The binder covers a largely helical surface of a Sel1 repeat family protein from Neisseria sp. 3986, where aromatic and aliphatic side chains lie among charged ones. It is a 66-residue minibinder that lays its first two helices against this surface. All structures and outcomes here are computed predictions, and real binding may differ.

Target sequence: MNFTPRKLLAPAAAALLCLSAPAPAGPADFKAAETAYESGNYTETFRLLLPEAGQGDAVAQYLIGVKYMTGDGVPQDYGQALTWFRKAAEQGAAIAQITIGAMYFSGEGVPQDFAQAFTWYRKAAEQGVARAQYSIGTMYALGKGVQQDFGQARFWLQKAAQNKNQEARNAALSALNDLNQMGR

Starting binder: MKYLADIIFDMISYILKSEAEDEELIDFFLDTIENLFNNSALKDEKKLKKIAKKFKKFIKKKKKKK

Computed backbone of the complex, before any changes:
Amino acid sequence: MNFTPRKLLAPAAAALLCLSAPAPAGPADFKAAETAYESGNYTETFRLLLPEAGQGDAVAQYLIGVKYMTGDGVPQDYGQALTWFRKAAEQGAAIAQITIGAMYFSGEGVPQDFAQAFTWYRKAAEQGVARAQYSIGTMYALGKGVQQDFGQARFWLQKAAQNKNQEARNAALSALNDLNQMGR
Amino acid sequence: MKYLADIIFDMISYILKSEAEDEELIDFFLDTIENLFNNSALKDEKKLKKIAKKFKKFIKKKKKKK
């Protein structure tokens, strides 16, 4: 069993990597891309993934974005990376939403823009991604990219604190404690 | 940057091969992605190697629990 068809993925994995659309047309092409990757043939990996990405496969779109971001198998091009990440993110791929959010938050590959970072993190947070919930919670607390709002900060940090992810939960609890110490 | 692509591809490949829903693994991966940008790790091979080692340890730990 070399590949799991997309409709067999657990709902959380599908939501985080790609939409629960019909199964991708080319599981065999992804296996070939994986084999090329494991052989160190990164140019071939890009060549095999690109048609799948063009056909709307969100995982392929994200991976093509990564190859443009890193220059792995193609010349580095953050503009193209963002274009492909956006395609995956608009299909609901939380990993792409987090990546775009982090690009805007850090200013890596794009001019820093906290309002854009907030917008993309918000989409992932609404899908239940604890790290994104923590991020927009702290952005509300600090007024980064959004008007400062301690009520909204506490709301999102409390959601992150209920998550199974121990690191995100611990970070959210620490942030909530900081708010409590400030009387907020 | 080759380390970054390797880390991301390995994480996604492992998640796609997983038969069981593993929210902890997925959340760990998403935390790792954001930390790559926020810790200036994208261009720092030492930080990238540390992240790759942390991911491999996490995966090894998950396999032992199953």

Each design is compared with the parent sequence, the best one so far. Substitutions are always in the binder, and target residues are marked as such.

## Design 1: positions 9 and 28

Q: What do F to R at position 9 and F to N at position 28 mean for target engagement?

A: Probably weaker engagement. F9, in the first helix, rests against target E34, Y37 and L63, while F28 only grazes target N165. The variant cannot be placed reliably, so its contacts are unknown. Losing the ring at 9 is a plausible cause, and the parent sequence stays.

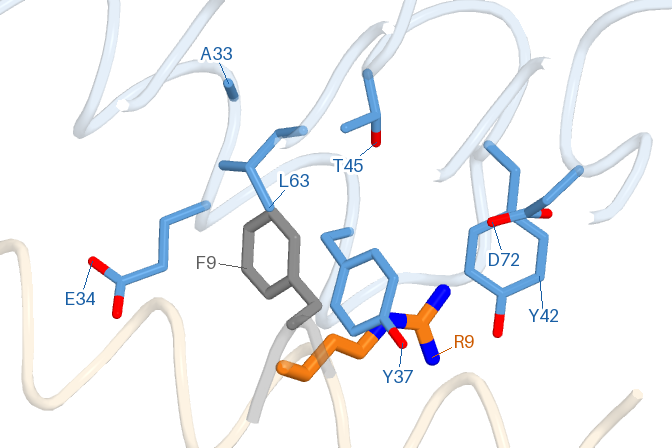
F to R at position 9, overlaid on the parent's pose near target E34, Y37 and L63, with the old side chain gray, the new one orange and target residues blue. Here and below, any dashes link polar atoms that lie close in one sampled model; the text follows the consensus of the predictions, so the two can differ.

## Design 2: positions 33 and 34

Q: Could you tell me whether I to T at position 33 and E to H at position 34 are likely to hurt the interaction?

A: No, they should help. In the second helix, T33 keeps contact with target I95 but leaves target T99. H34 gives up a salt bridge to target R131 and a hydrogen bond to target S135, keeps the hydrogen bond to target Y121, and adds packing against target I98. A polar ring may suit this partly hydrophobic spot. Both substitutions carry forward.

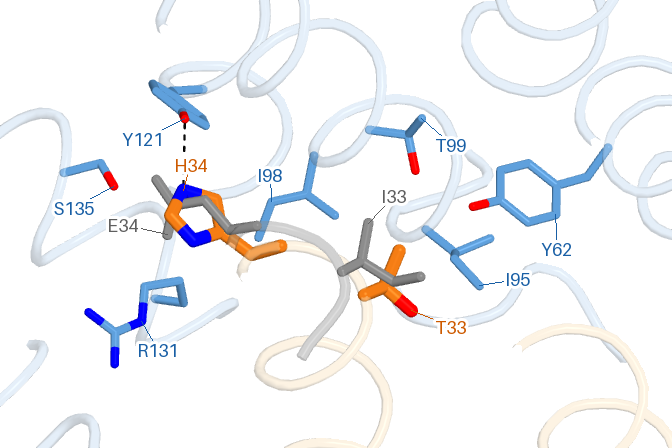
I to T at position 33 and E to H at position 34, with target I95, I98, Y121 and R131.

## Design 3: positions 9, 16 and 26

Q: Do F to W at position 9, L to R at position 16 and I to K at position 26 do anything to binding?

A: Not really, the prediction is neutral. W9 reaches further, to target A33 and T45. R16 still touches target F30, and K26 still touches target L16. However, binder S13 loses its hydrogen bond to target E34, so gains and losses may cancel. The parent sequence stays.

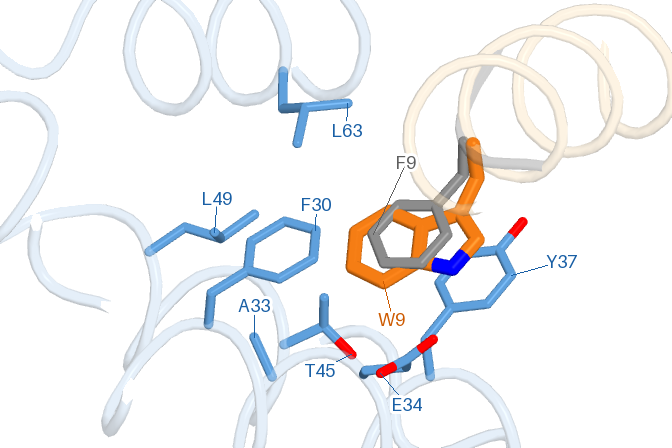
F to W at position 9, with target A33, E34, Y37, T45 and L63.

## Design 4: positions 13 and 33

Q: Is the variant with S to K at position 13 and T to S at position 33 affinity-enhancing, affinity-reducing or neutral?

A: Affinity-reducing, as predicted by the model. K13 trades a hydrogen bond to target E34 for a salt bridge with target E38. S33 still meets target I95, but without threonine's methyl group it may pack less snugly. Neither substitution is kept.

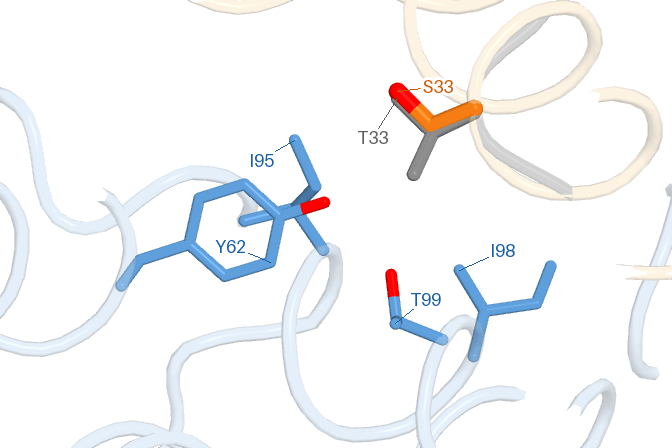
T to S at position 33, with target Y62, I95, I98 and T99.

## Design 5: positions 9, 16 and 30

Q: Might F to S at position 9, L to E at position 16 and L to K at position 30 be expected to give poorer binding?

A: Yes, much poorer binding is expected, and no dependable pose emerges. In the parent sequence, F9 meets target Y37 and L63, L16 meets target F30, and L30 sits among target L16, A94, I95 and V129. Making them all polar probably strips hydrophobic support from both helices. The design is dropped.

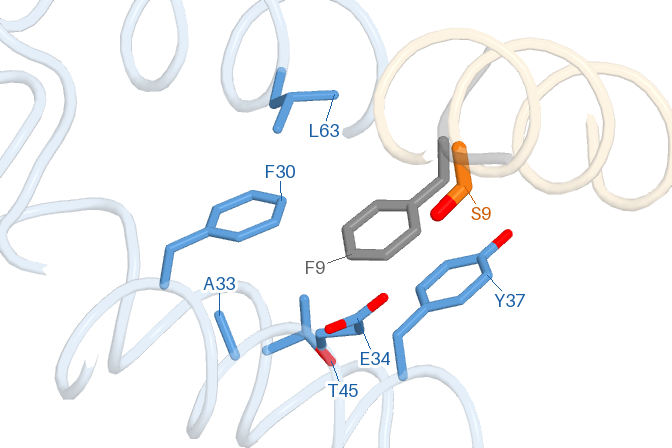
F to S at position 9, overlaid on the parent's pose near target E34, Y37 and L63.

## Design 6: positions 34, 38 and 42

Q: How would H to T at position 34, N to H at position 38 and L to Y at position 42 affect engagement?

A: Engagement is predicted to weaken. T34 retains target R131 but loses target I98 and Y121. H38 picks up target F105, and Y42, in a binder loop, hydrogen-bonds to target E108. These additions apparently cannot offset losses such as the ring at 34, so the parent sequence stays.

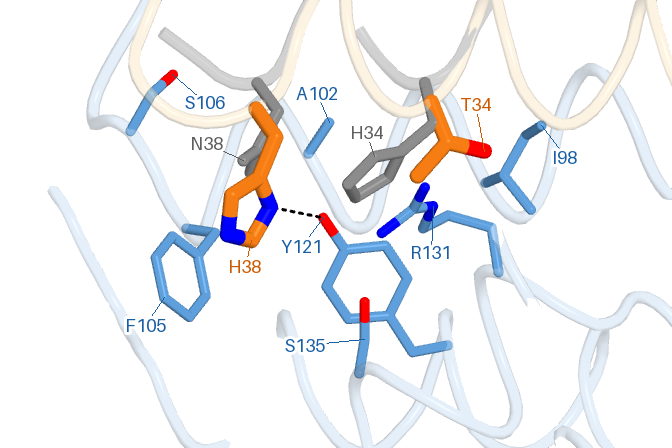
H to T at position 34 and N to H at position 38, with target I98, F105, Y121 and R131.

## Design 7: positions 12 and 31

Q: Would you say I to A at position 12 and D to G at position 31 are likely to hurt the interaction?

A: Yes, they likely hurt it badly, and the pose becomes uncertain. I12 packs against target Y62 and L63, which alanine may be too short to reach. Glycine removes D31's salt bridge with target R131 and could also loosen the second helix. Either could be responsible, and neither is kept.

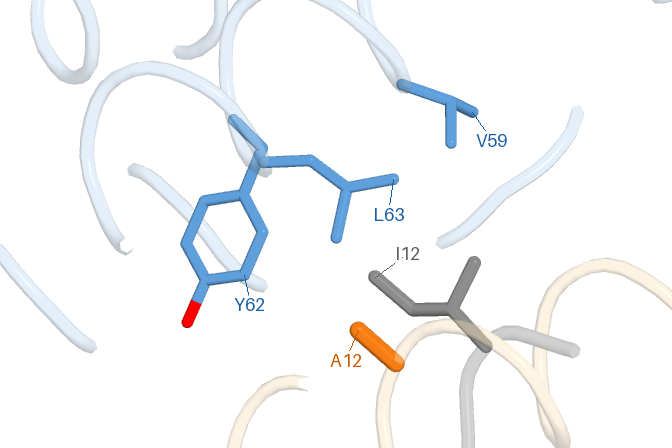
I to A at position 12, with target V59, Y62 and L63.

## Design 8: positions 9, 27 and 38

Q: Do F to W at position 9, D to N at position 27 and N to L at position 38 change binding at all?

A: Yes, they are predicted to strengthen it. W9 adds target F30, A33 and T45 to phenylalanine's contacts. N27 loses a hydrogen bond to target N163 but stays on target N165. L38 exchanges a hydrogen bond to target Y121 for light contact around target F105. The larger ring may help, though it also appeared in the neutral design 3 and cannot take sole credit. All three carry forward.

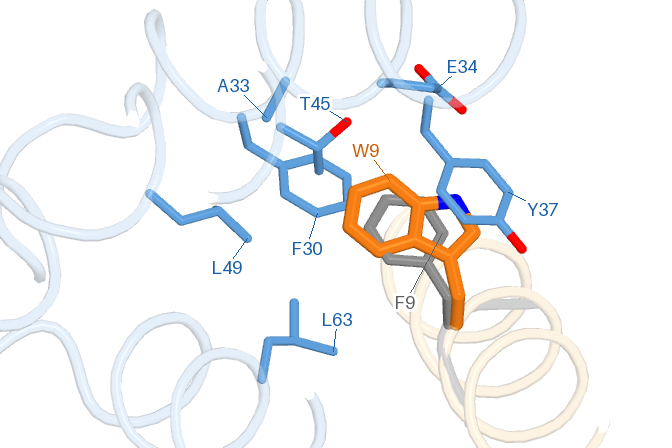
F to W at position 9, with target F30, A33, Y37, T45 and L63.

## Design 9: positions 12 and 29

Q: How would you classify I to V at position 12 with F to V at position 29: affinity-enhancing, affinity-reducing or neutral?

A: Affinity-enhancing, by prediction. V12 keeps target L63 but leaves target Y62. V29 brushes target I95, where F29 has no consistent contact. These small shifts do not explain the gain, but position 12 evidently tolerates a smaller branched side chain. Both substitutions join the parent sequence.

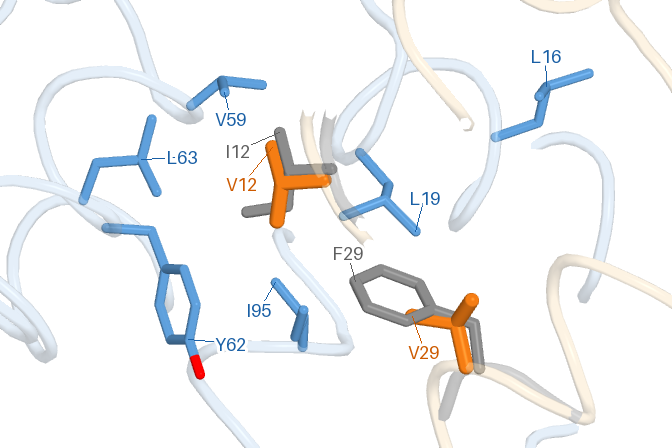
I to V at position 12 and F to V at position 29, with target Y62, L63 and I95.

## Design 10: positions 16 and 17

Q: Might the variant with L to E at position 16 and K to Y at position 17 bind more poorly?

A: Yes, far poorer binding is expected. E16 leaves target F30 and puts a carboxylate against hydrophobic target L17 and V59. Y17 reaches target F30 but forfeits the salt bridge with target E34. Both make this end of the helix more negative near acidic target residues, a plausible penalty. The parent sequence stays.

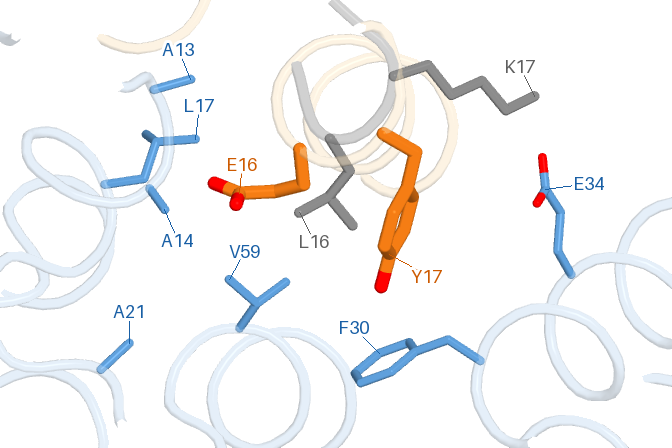
L to E at position 16 and K to Y at position 17, with target L17, F30, E34 and V59.

## Design 11: positions 41 and 43

Q: What follows for target engagement from A to F at position 41 and K to I at position 43?

A: Probably no change. In this loop, F41 only skims target E108, which A41 packs against, and I43 loses lysine's faint contact with target Y78. Hydrophobic bulk seems to find little to grip here, and neither substitution is kept.

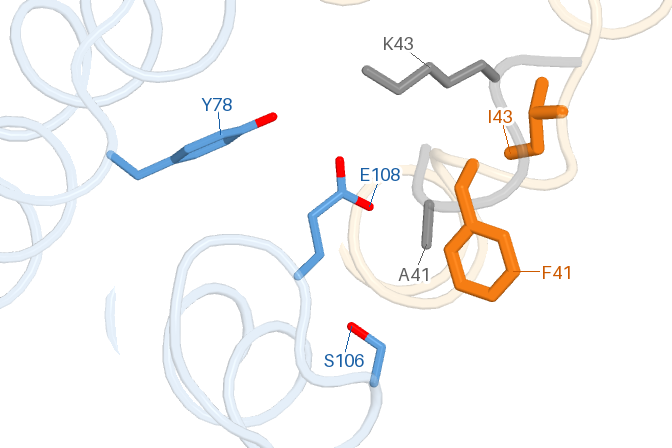
A to F at position 41 and K to I at position 43, with target Y78, S106 and E108.

## Design 12: positions 9 and 40

Q: Could you let me know if W to D at position 9 and S to R at position 40 are likely to hurt the interaction?

A: Yes, a large loss is predicted. D9 keeps target Y37 but abandons target F30, A33, E34 and T45. It pairs with target K67 while sitting near the like-charged target D72. R40 forms a salt bridge with target E108. The new charge pairs seem a poor exchange for aromatic packing, and the design is dropped.

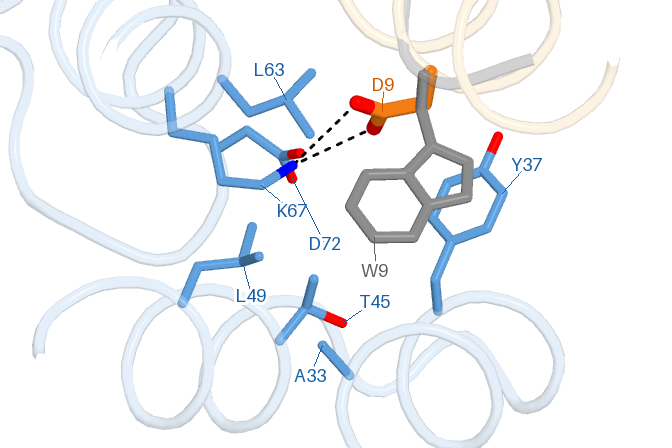
W to D at position 9, with target Y37, T45, K67 and D72.

## Design 13: positions 4, 9 and 20

Q: Do L to Q at position 4, W to L at position 9 and A to V at position 20 do anything to binding?

A: Yes, they are expected to weaken it. Q4 loses leucine's packing on target T70, and V20 gains only a glancing contact with target A13. L9 covers just target Y37 and L63, which suggests that this site rewards size as well as hydrophobicity. The parent sequence stays.

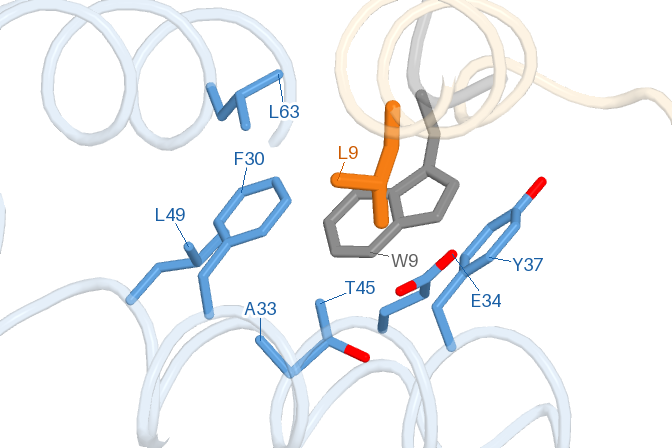
W to L at position 9, with target A33, Y37, T45 and L63.

## Design 14: positions 15 and 17

Q: Does I to R at position 15 with K to I at position 17 count as affinity-enhancing, affinity-reducing or neutral?

A: Strongly affinity-reducing, in the prediction. R15 touches target L19 and hydrogen-bonds to target S20, where I15 has no lasting contact. I17 cannot keep the salt bridge with target E34. That loss echoes design 10, although neither design isolates it. Both substitutions are discarded.

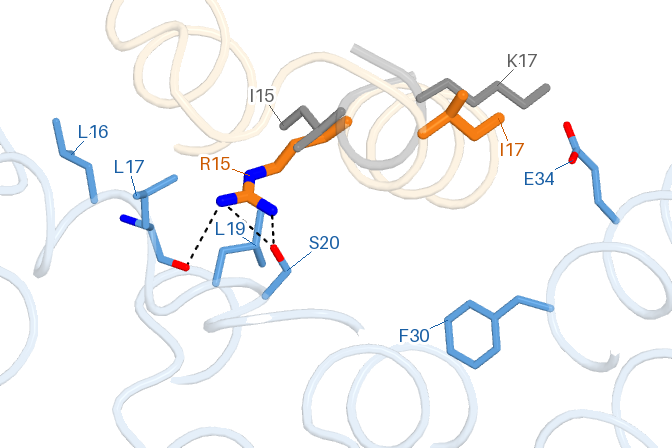
I to R at position 15 and K to I at position 17, with target L19, S20 and E34.

## Design 15: positions 13, 16 and 43

Q: Might S to T at position 13, L to R at position 16 and K to R at position 43 be expected to give poorer binding?

A: No, this variant should bind better. T13 stays on target F30. R16 preserves leucine's contacts with target F30 and V59 and adds a salt bridge to target D57, while R43 pairs with target E108. Arginine may suit position 16 because it offers both packing and positive charge, though R16 made no such bridge in the neutral design 3. All three carry forward.

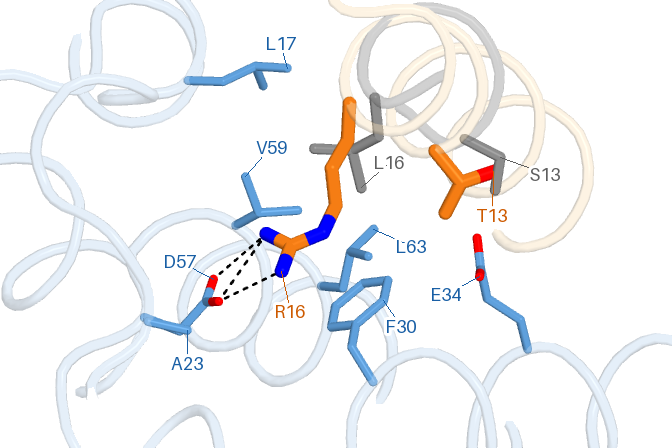
L to R at position 16 and S to T at position 13, with target F30, D57 and V59.

## What the target wants

Design 15 is the best overall, with a confidently modelled interface and far better predicted binding than the starting binder.

Final binder: MKYLADIIWDMVTYIRKSEAEDEELINFVLDTTHNLFLNSALRDEKKLKKIAKKFKKFIKKKKKKK

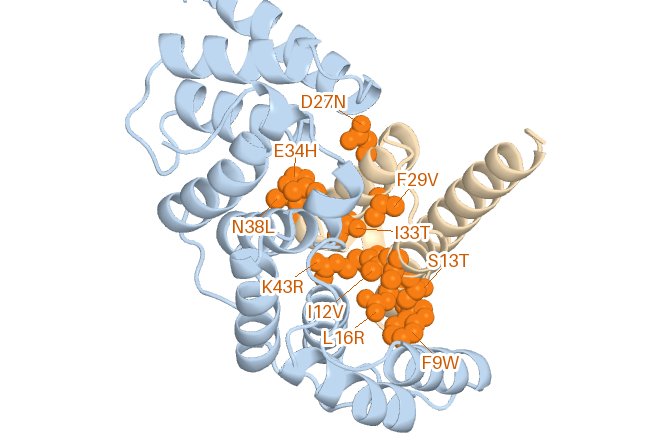
The final complex, with the target pale blue, the binder pale orange and side chains that differ from the start as orange spheres.

Because substitutions came in groups, single-position preferences are inferences. On the first helix, the predictions favor a large aromatic at 9 against target Y37 and L63, a branched hydrophobe at 12, and arginine at 16 between target F30 and D57. They also favor keeping K17, although its salt bridge is absent from the final model.

On the second helix, they favor leucine at 30 against target I95 and V129, aspartate at 31 near target R131, threonine at 33, and histidine at 34 beside target I98 and Y121. F37, never varied, rests on target M69 and T99. In the following loop, arginine at 43 complements target E108.

The predictions argue against small or charged residues at 9, glutamate at 16, and trading hydrophobic packing for extra salt bridges.